# Side-chain swaps in a nanobody against an Ideonella sakaiensis PDZ domain

The surface covered by the binder lay mostly in the N-terminal part of the target, a PDZ domain-containing protein from Ideonella sakaiensis. It comprised short strands, their flanking loops and the edge of a helix. The binder was a 125-residue nanobody (VHH). All structures were predicted, and every outcome was computed from those models rather than measured.

Target sequence: MGVDTGLLVAQASGPAAAAGISQGDVLLSINGAPAGNIDEVRAAVAKADKTVAVLIWRDGNKIFVPVRLG

Starting binder sequence: EVQLLESGGGLVQPGGSLRLSCAASGRTSSIKLMGWFRQAPGKGREFVATIIWSSGRTYYGDSVKGRFTISRDNSKNTAYLQMNSLRAEDTAVYYCAATTEALRNYRSPSSYDYWGQGTQVTVSS

Computed backbone of the complex, before any changes:
Amino acid sequence: MGVDTGLLVAQASGPAAAAGISQGDVLLSINGAPAGNIDEVRAAVAKADKTVAVLIWRDGNKIFVPVRLG
Amino acid sequence: EVQLLESGGGLVQPGGSLRLSCAASGRTSSIKLMGWFRQAPGKGREFVATIIWSSGRTYYGDSVKGRFTISRDNSKNTAYLQMNSLRAEDTAVYYCAATTEALRNYRSPSSYDYWGQGTQVTVSS
């Protein structure tokens, strides 16, 4: 899969920043659903309750980050 | 509104170098990513390189890694593409592109909101 289909975080804010996501990270999936475009991200967040598990690519590693939405 | 103006294209021999510039004007403080795409005749736009404007962190297409370097000068609102070890397959119109959005697929042309007019790079003996 690599990072060629994910979403680059050019600036992090709000819940993502609070959870430790930063600029330069590539968002790969949310709760197991691919994050290939902004609409997929919106859909995954809309289905979630309080927390999402975000998979990111950072410095050659895939890292799961729990992000609190509330 | 952001306007982008490329310069520096031209004719160069294989193995040579060129430096492209992209000057941004307008609401430049909103720029999040600024980068380069290229389009050879009969092909779609291929991702070349992009830079996160605030940090200077860079990303490259596989075909140009190790040969091209993207950089920026925030004081001049200008991005640069240094192209070394040029090959015939690098012949294309090179487009500067920018987005003001914080979360985008940096490899996709559809992720960039603003585009320059393009500058021709021709590599031939």

Residues are numbered sequentially along each chain, not by an antibody convention. In the starting model, binder CDR3 residues A102 and R104 formed backbone hydrogen bonds with target A10 and L8. Between them, L103 lay against target L7, V9, L27 and I38. Binder L33, I52, Y59 and Y106 gathered around target L8, while CDR2 also reached target Q23, G24 and D59. Each mutant was made from, and compared with, the best design so far, called the parent. All swaps were in the binder.

(1) The first mutant carried R104W, which was predicted to worsen binding greatly. In the parent, this CDR3 arginine had paired its backbone with that of target L8. With tryptophan, the binder could not be placed reliably on the target. A rigid double ring may have been hard to accommodate where the two backbones met, although no dependable model was available to show this.

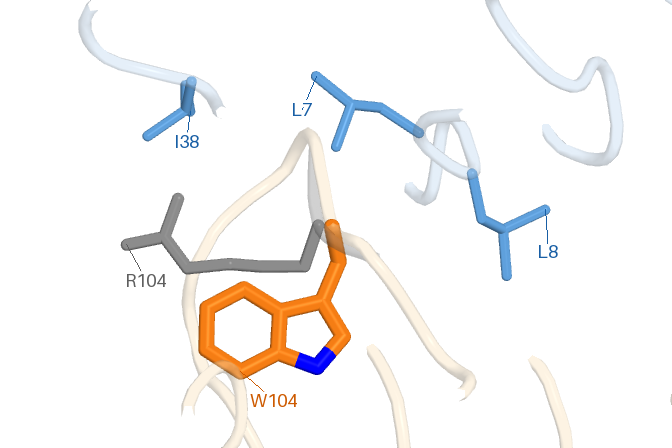
Close-up of R104W with target L7, L8 and I38, showing the old side chain in gray, the new one in orange and target residues in blue. These views use one predicted model apiece and draw its polar contacts as dashes; the text follows the consensus of the predictions, so the two can differ.

(2) The R57Y/E101L/R107Q mutant was a much weaker predicted binder than the parent. In CDR2, Y57 lay against target Q23 and G24 but lacked the arginine's salt bridge to target D59. In CDR3, Q107 gave up the contact with target D4, and position 101 only grazed target A10 with either residue. Binder K32 also left target Q11, and the hydrogen bond to target Q23 passed from S55 to S54. Removing two positive charges near target aspartates may have been costly, but the swaps were not separated.

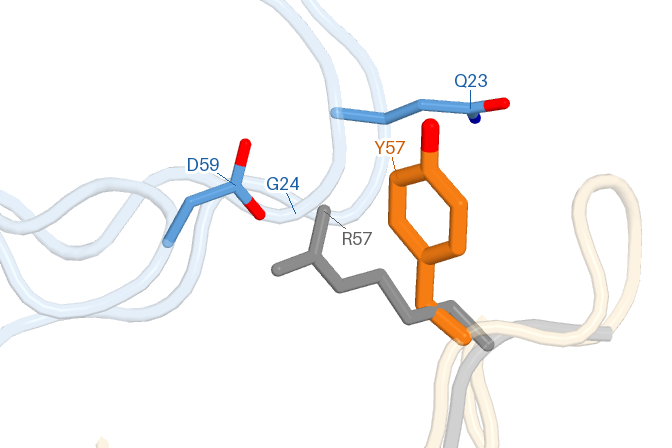
Close-up of R57Y with target Q23, G24 and D59.

(3) L103I made the binder hold the target less well in the prediction. Leucine had reached a hydrophobic cluster formed by target L7, V9, L27 and I38, whereas isoleucine touched only L7 and I38. The two residues are equal in size and similarly nonpolar, so shape was the likely cause: isoleucine branches closer to the backbone and apparently filled the site less completely.

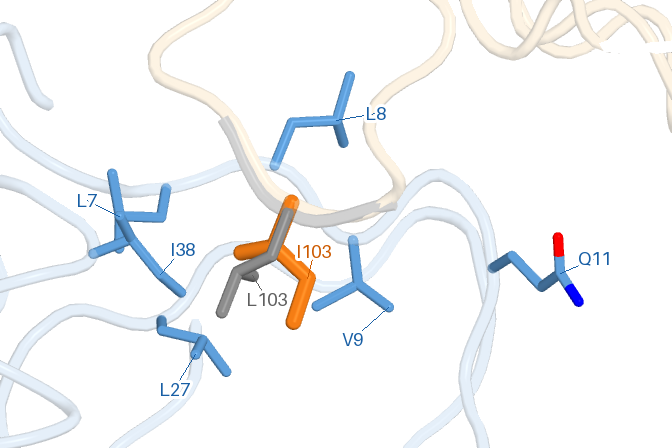
Close-up of L103I with target L7, V9, L27 and I38.

(4) With Y59A/L103I/R104N in place, predicted binding fell sharply. Binder Y59 in CDR2 had rested on target L8 and hydrogen-bonded to the backbone of target G24. Alanine did neither and touched target M1 instead. I103 again missed target V9, and binder I52 lost target Q23, while N104 retained the backbone bond to L8. L103I had been unfavorable alone, and losing the tyrosine plausibly added to the damage, but the share of each swap was unknown.

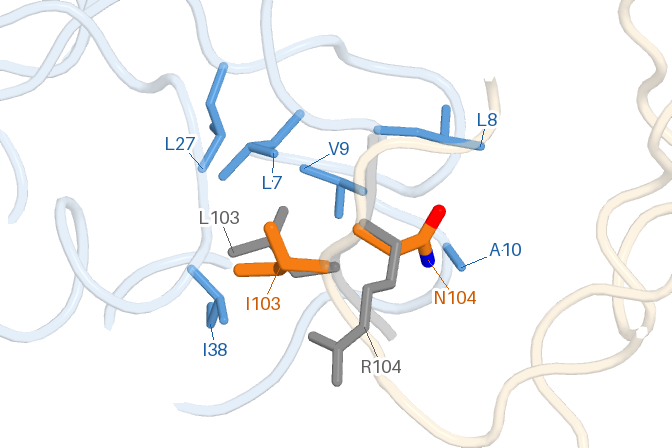
Close-up of L103I and R104N with target L7, L8, V9, L27 and I38.

(5) In the R104F mutant, the modelled association with the target was far weaker than in the parent. As with tryptophan, no convincing arrangement of the complex emerged, so the fate of the backbone bond to target L8 could not be assessed. The two results together suggested that position 104 tolerated aromatic rings poorly.

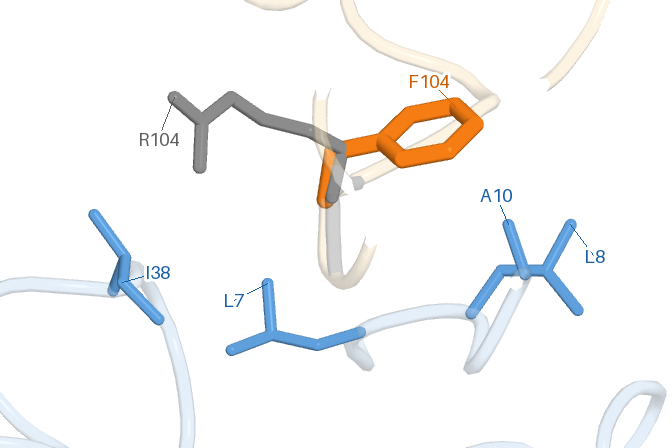
Close-up of R104F with target L7, L8, A10 and I38.

(6) The next swap was R104M, which was predicted to improve binding. Methionine kept the backbone hydrogen bond to target L8 and added side-chain packing against the same residue. It is unbranched and flexible like arginine, but uncharged, and so could probably settle against the leucine where the rigid rings could not. The gain came even though binder L33 and I52 lost contact with target A10, and A102 stopped packing on target Q11. This mutant became the parent.

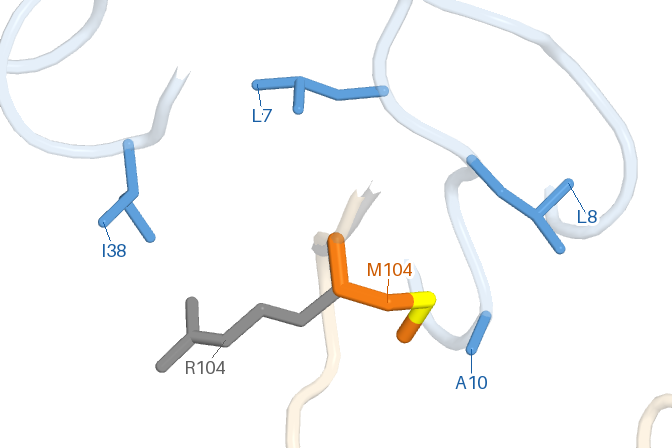
Close-up of R104M with target L7, L8, A10 and I38.

(7) The I52A mutant was computed to be a far weaker binder than the new parent. This CDR2 isoleucine had spanned target L8 and Q23, and alanine made no lasting contact with the target. The hydrogen bond from binder Y59 to the backbone of target G24 also disappeared. The larger side chain therefore seemed both to cover L8 and to help seat the neighboring tyrosine.

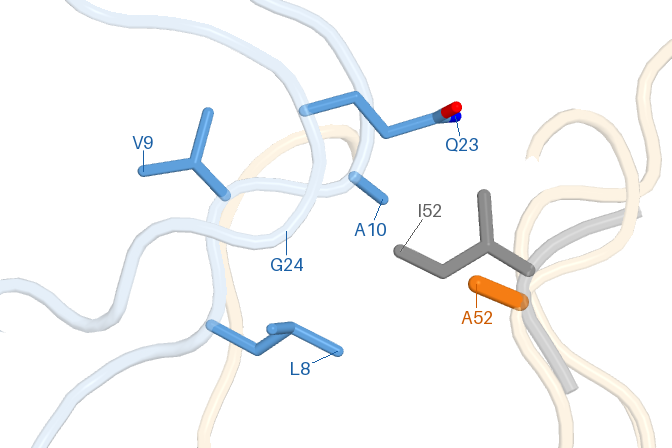
Close-up of I52A with target L8, Q23 and G24.

(8) R57D/L103T/R107V left the binder much worse at engaging the target in the prediction, and its position on the target was uncertain. The swaps put a negative charge where arginine had originally paired with target D59, a small polar residue at the hydrophobic cluster, and a short nonpolar residue where arginine had met target D4. Any of these could have contributed, and none could be singled out.

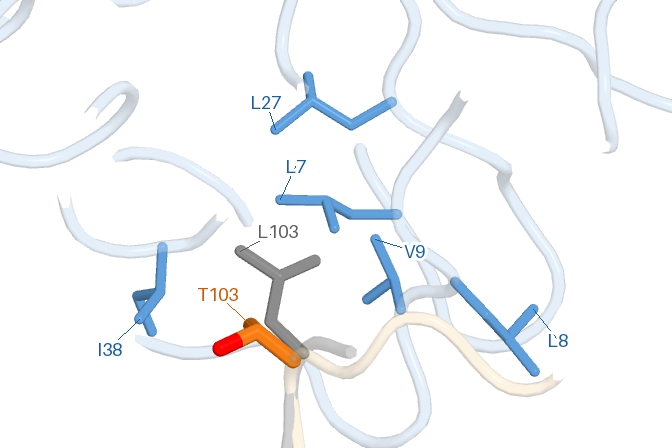
Close-up of L103T, with the mutant laid onto the parent's pose, showing target L7, V9, L27 and I38.

(9) With L103N in place, predicted binding dropped steeply, and the model gave no trustworthy placement of the binder. Asparagine resembles leucine in outline but ends in a polar amide. Target L7, V9, L27 and I38, which the leucine had contacted, offered no side-chain partners for that group, so burying it was probably unfavorable.

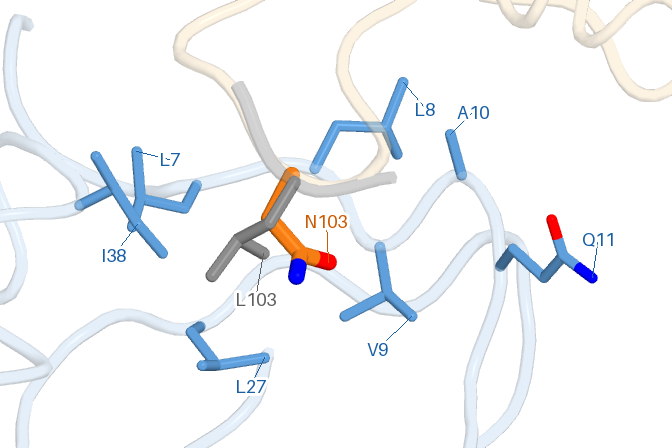
Close-up of L103N with target L7, V9, L27 and I38.

(10) In the A102S mutant, the predicted interaction was about as strong as in the parent, which was retained. Both alanine and serine made backbone hydrogen bonds with target A10 and Q11. Serine added some packing on Q11, while binder K32 lost its hydrogen bond to that residue. This CDR3 position appeared to act mainly through its backbone, which the swap left intact.

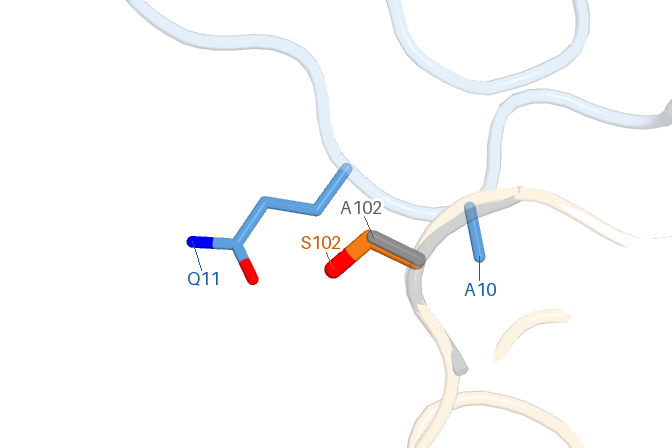
Close-up of A102S with target A10 and Q11.

(11) Y106W was examined next and was predicted to strengthen binding. The CDR3 tyrosine had contacted only target L8. Tryptophan kept that contact and extended across target V3, T5 and V26, and binder A102 regained its packing on target Q11. The broader ring probably suited this largely nonpolar patch because it covered surface that tyrosine had not reached. The mutant, now carrying R104M/Y106W, became the parent.

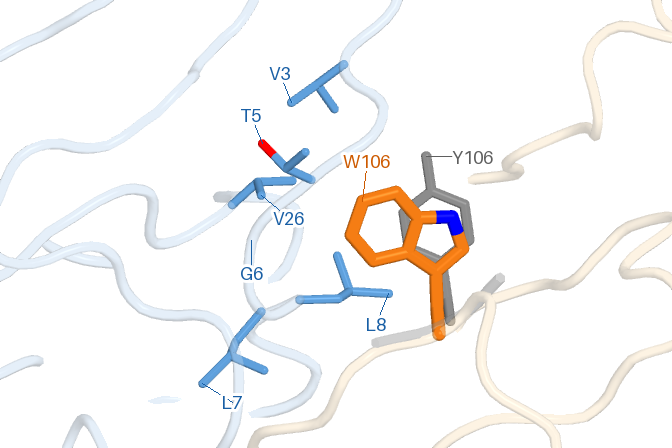
Close-up of Y106W with target V3, T5, L8 and V26.

(12) The I52P mutant was a weaker binder than this parent in the prediction. Proline still touched target Q23 but no longer reached target L8. Nearby contacts rearranged: binder L33 met target A10, S54 formed a backbone hydrogen bond to target Q23, and R57 formed a salt bridge with target D25. Binder K32 and S55 lost their hydrogen bonds to target Q11 and Q23, respectively. As with alanine, losing the contact with L8 was a likely cost, and the new polar contacts did not appear to repay it.

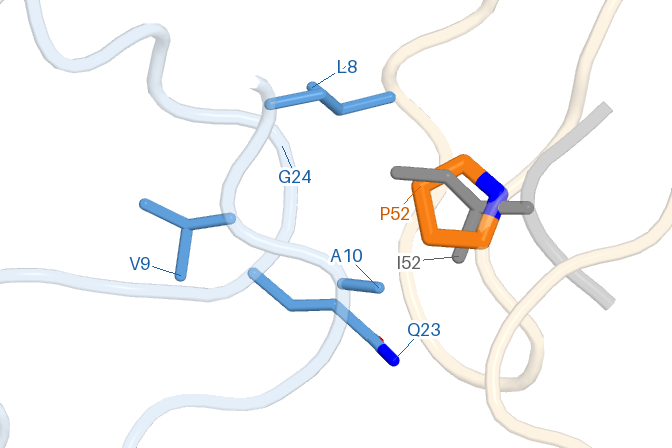
Close-up of I52P with target L8, Q23 and G24.

(13) A102S, now combined with W106, made no appreciable difference to predicted binding and was not carried forward. Serine reproduced the alanine's backbone bonds to target A10 and Q11 and its packing on Q11. Elsewhere, binder Y59 picked up target M1 and W106 lost target T5. The added hydroxyl thus offered no evident benefit in either parent.

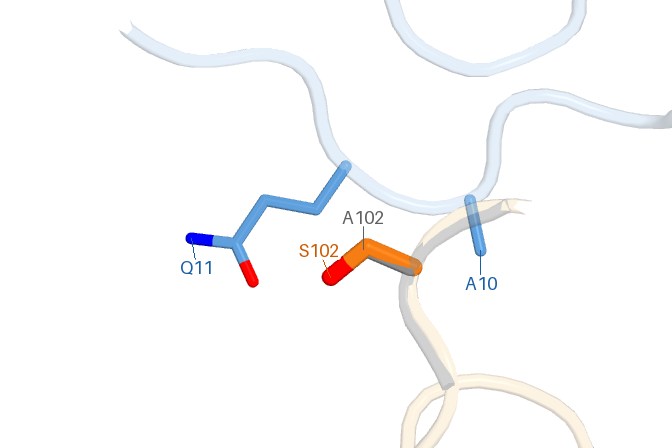
Close-up of A102S with target A10 and Q11.

(14) With L103Q in place, computed binding declined markedly. Glutamine kept contact with target V9 and hydrogen-bonded to the backbone of target Q11, but it abandoned L7, L27 and I38. New contacts from binder I52 to target A10 and from Y59 to target M1 did not compensate. The amide seemed to have found a polar partner at the price of leaving most of the hydrophobic cluster uncovered.

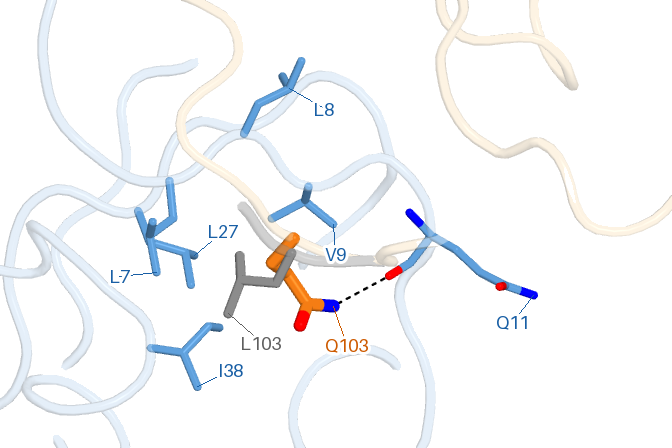
Close-up of L103Q with target L8, V9, Q11 and L27.

(15) In the R57E/L103Y/R107K mutant, the predicted hold on the target was weaker than in the parent. Y103 reached the same hydrophobic residues as leucine. K107 formed a salt bridge with target D4 in place of the arginine's packing and hydrogen bond to the D4 backbone. Position 57 only brushed target Q23 and G24 before and after. Binder I52, S55 and Y59 gained packing contacts, but the hydrogen bonds from Y59 to the target G24 backbone and from A102 to the target Q11 backbone were lost. The bulkier tyrosine may have shifted the binder, although no swap was isolated.

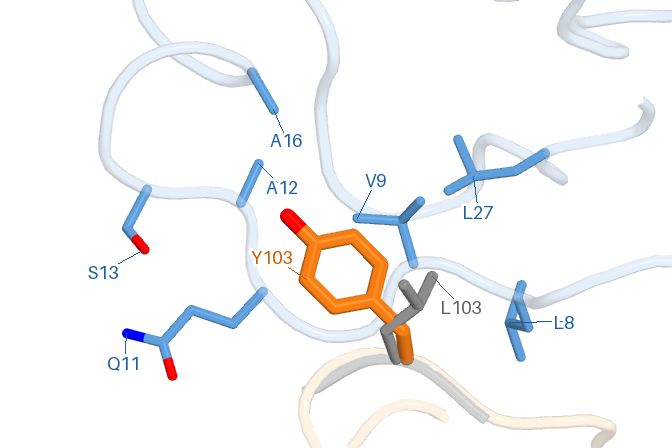
Close-up of L103Y with target V9, Q11 and L27.

(16) The R57H/A102R/P109E combination was predicted to improve binding, and it replaced the parent. H57 packed against target G24, which arginine had only grazed in the parent. R102 kept the alanine's backbone bonds to target A10 and Q11 and its packing on Q11. Position 109 in CDR3 had no persistent target contact as proline or glutamate. Binder S55 exchanged its hydrogen bond to target Q23 for packing, and K32 lost its bond to target Q11. These small changes did not clearly explain the gain, which could be assigned only to the swaps together.

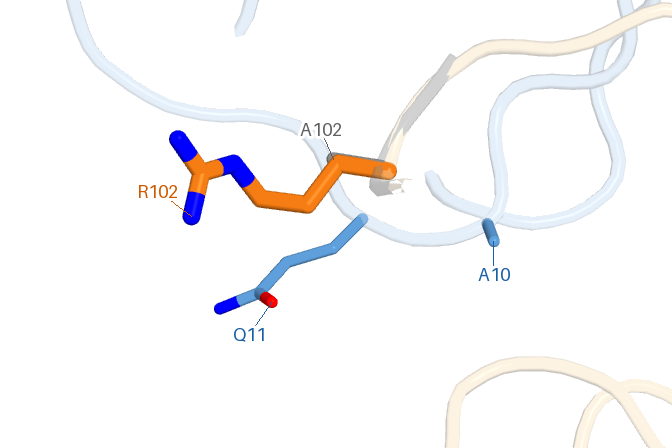
Close-up of A102R with target A10 and Q11.

The best design overall carried R57H/A102R/R104M/Y106W/P109E. It was predicted to bind far better than the starting nanobody, and its interface was modelled with confidence.

Final binder sequence: EVQLLESGGGLVQPGGSLRLSCAASGRTSSIKLMGWFRQAPGKGREFVATIIWSSGHTYYGDSVKGRFTISRDNSKNTAYLQMNSLRAEDTAVYYCAATTERLMNWRSESSYDYWGQGTQVTVSS

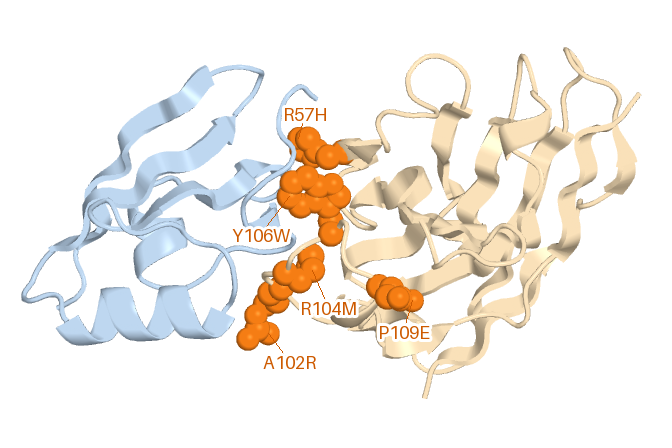
The whole final complex, with the target in pale blue, the binder in pale orange and the side chains that differ from the start as orange spheres.

Overall, the predictions favored a binder that paired its CDR3 backbone with target L8, A10 and Q11 and surrounded that pairing with well-fitted nonpolar side chains. Leucine was preferred at binder position 103, against target L7, V9, L27 and I38. Target L8 was best covered by flexible methionine at 104, isoleucine at 52 and tryptophan at 106, which also reached target V3, T5 and V26. Binder Y59, bonded to the backbone of target G24, and R107, beside target D4, stayed in the best design, although neither was changed alone. Position 102 was more permissive, accepting serine and, alongside H57 and E109, arginine. The models argued against polar amides or early branching at 103, aromatic rings at 104, and residues at 52 that failed to reach target L8.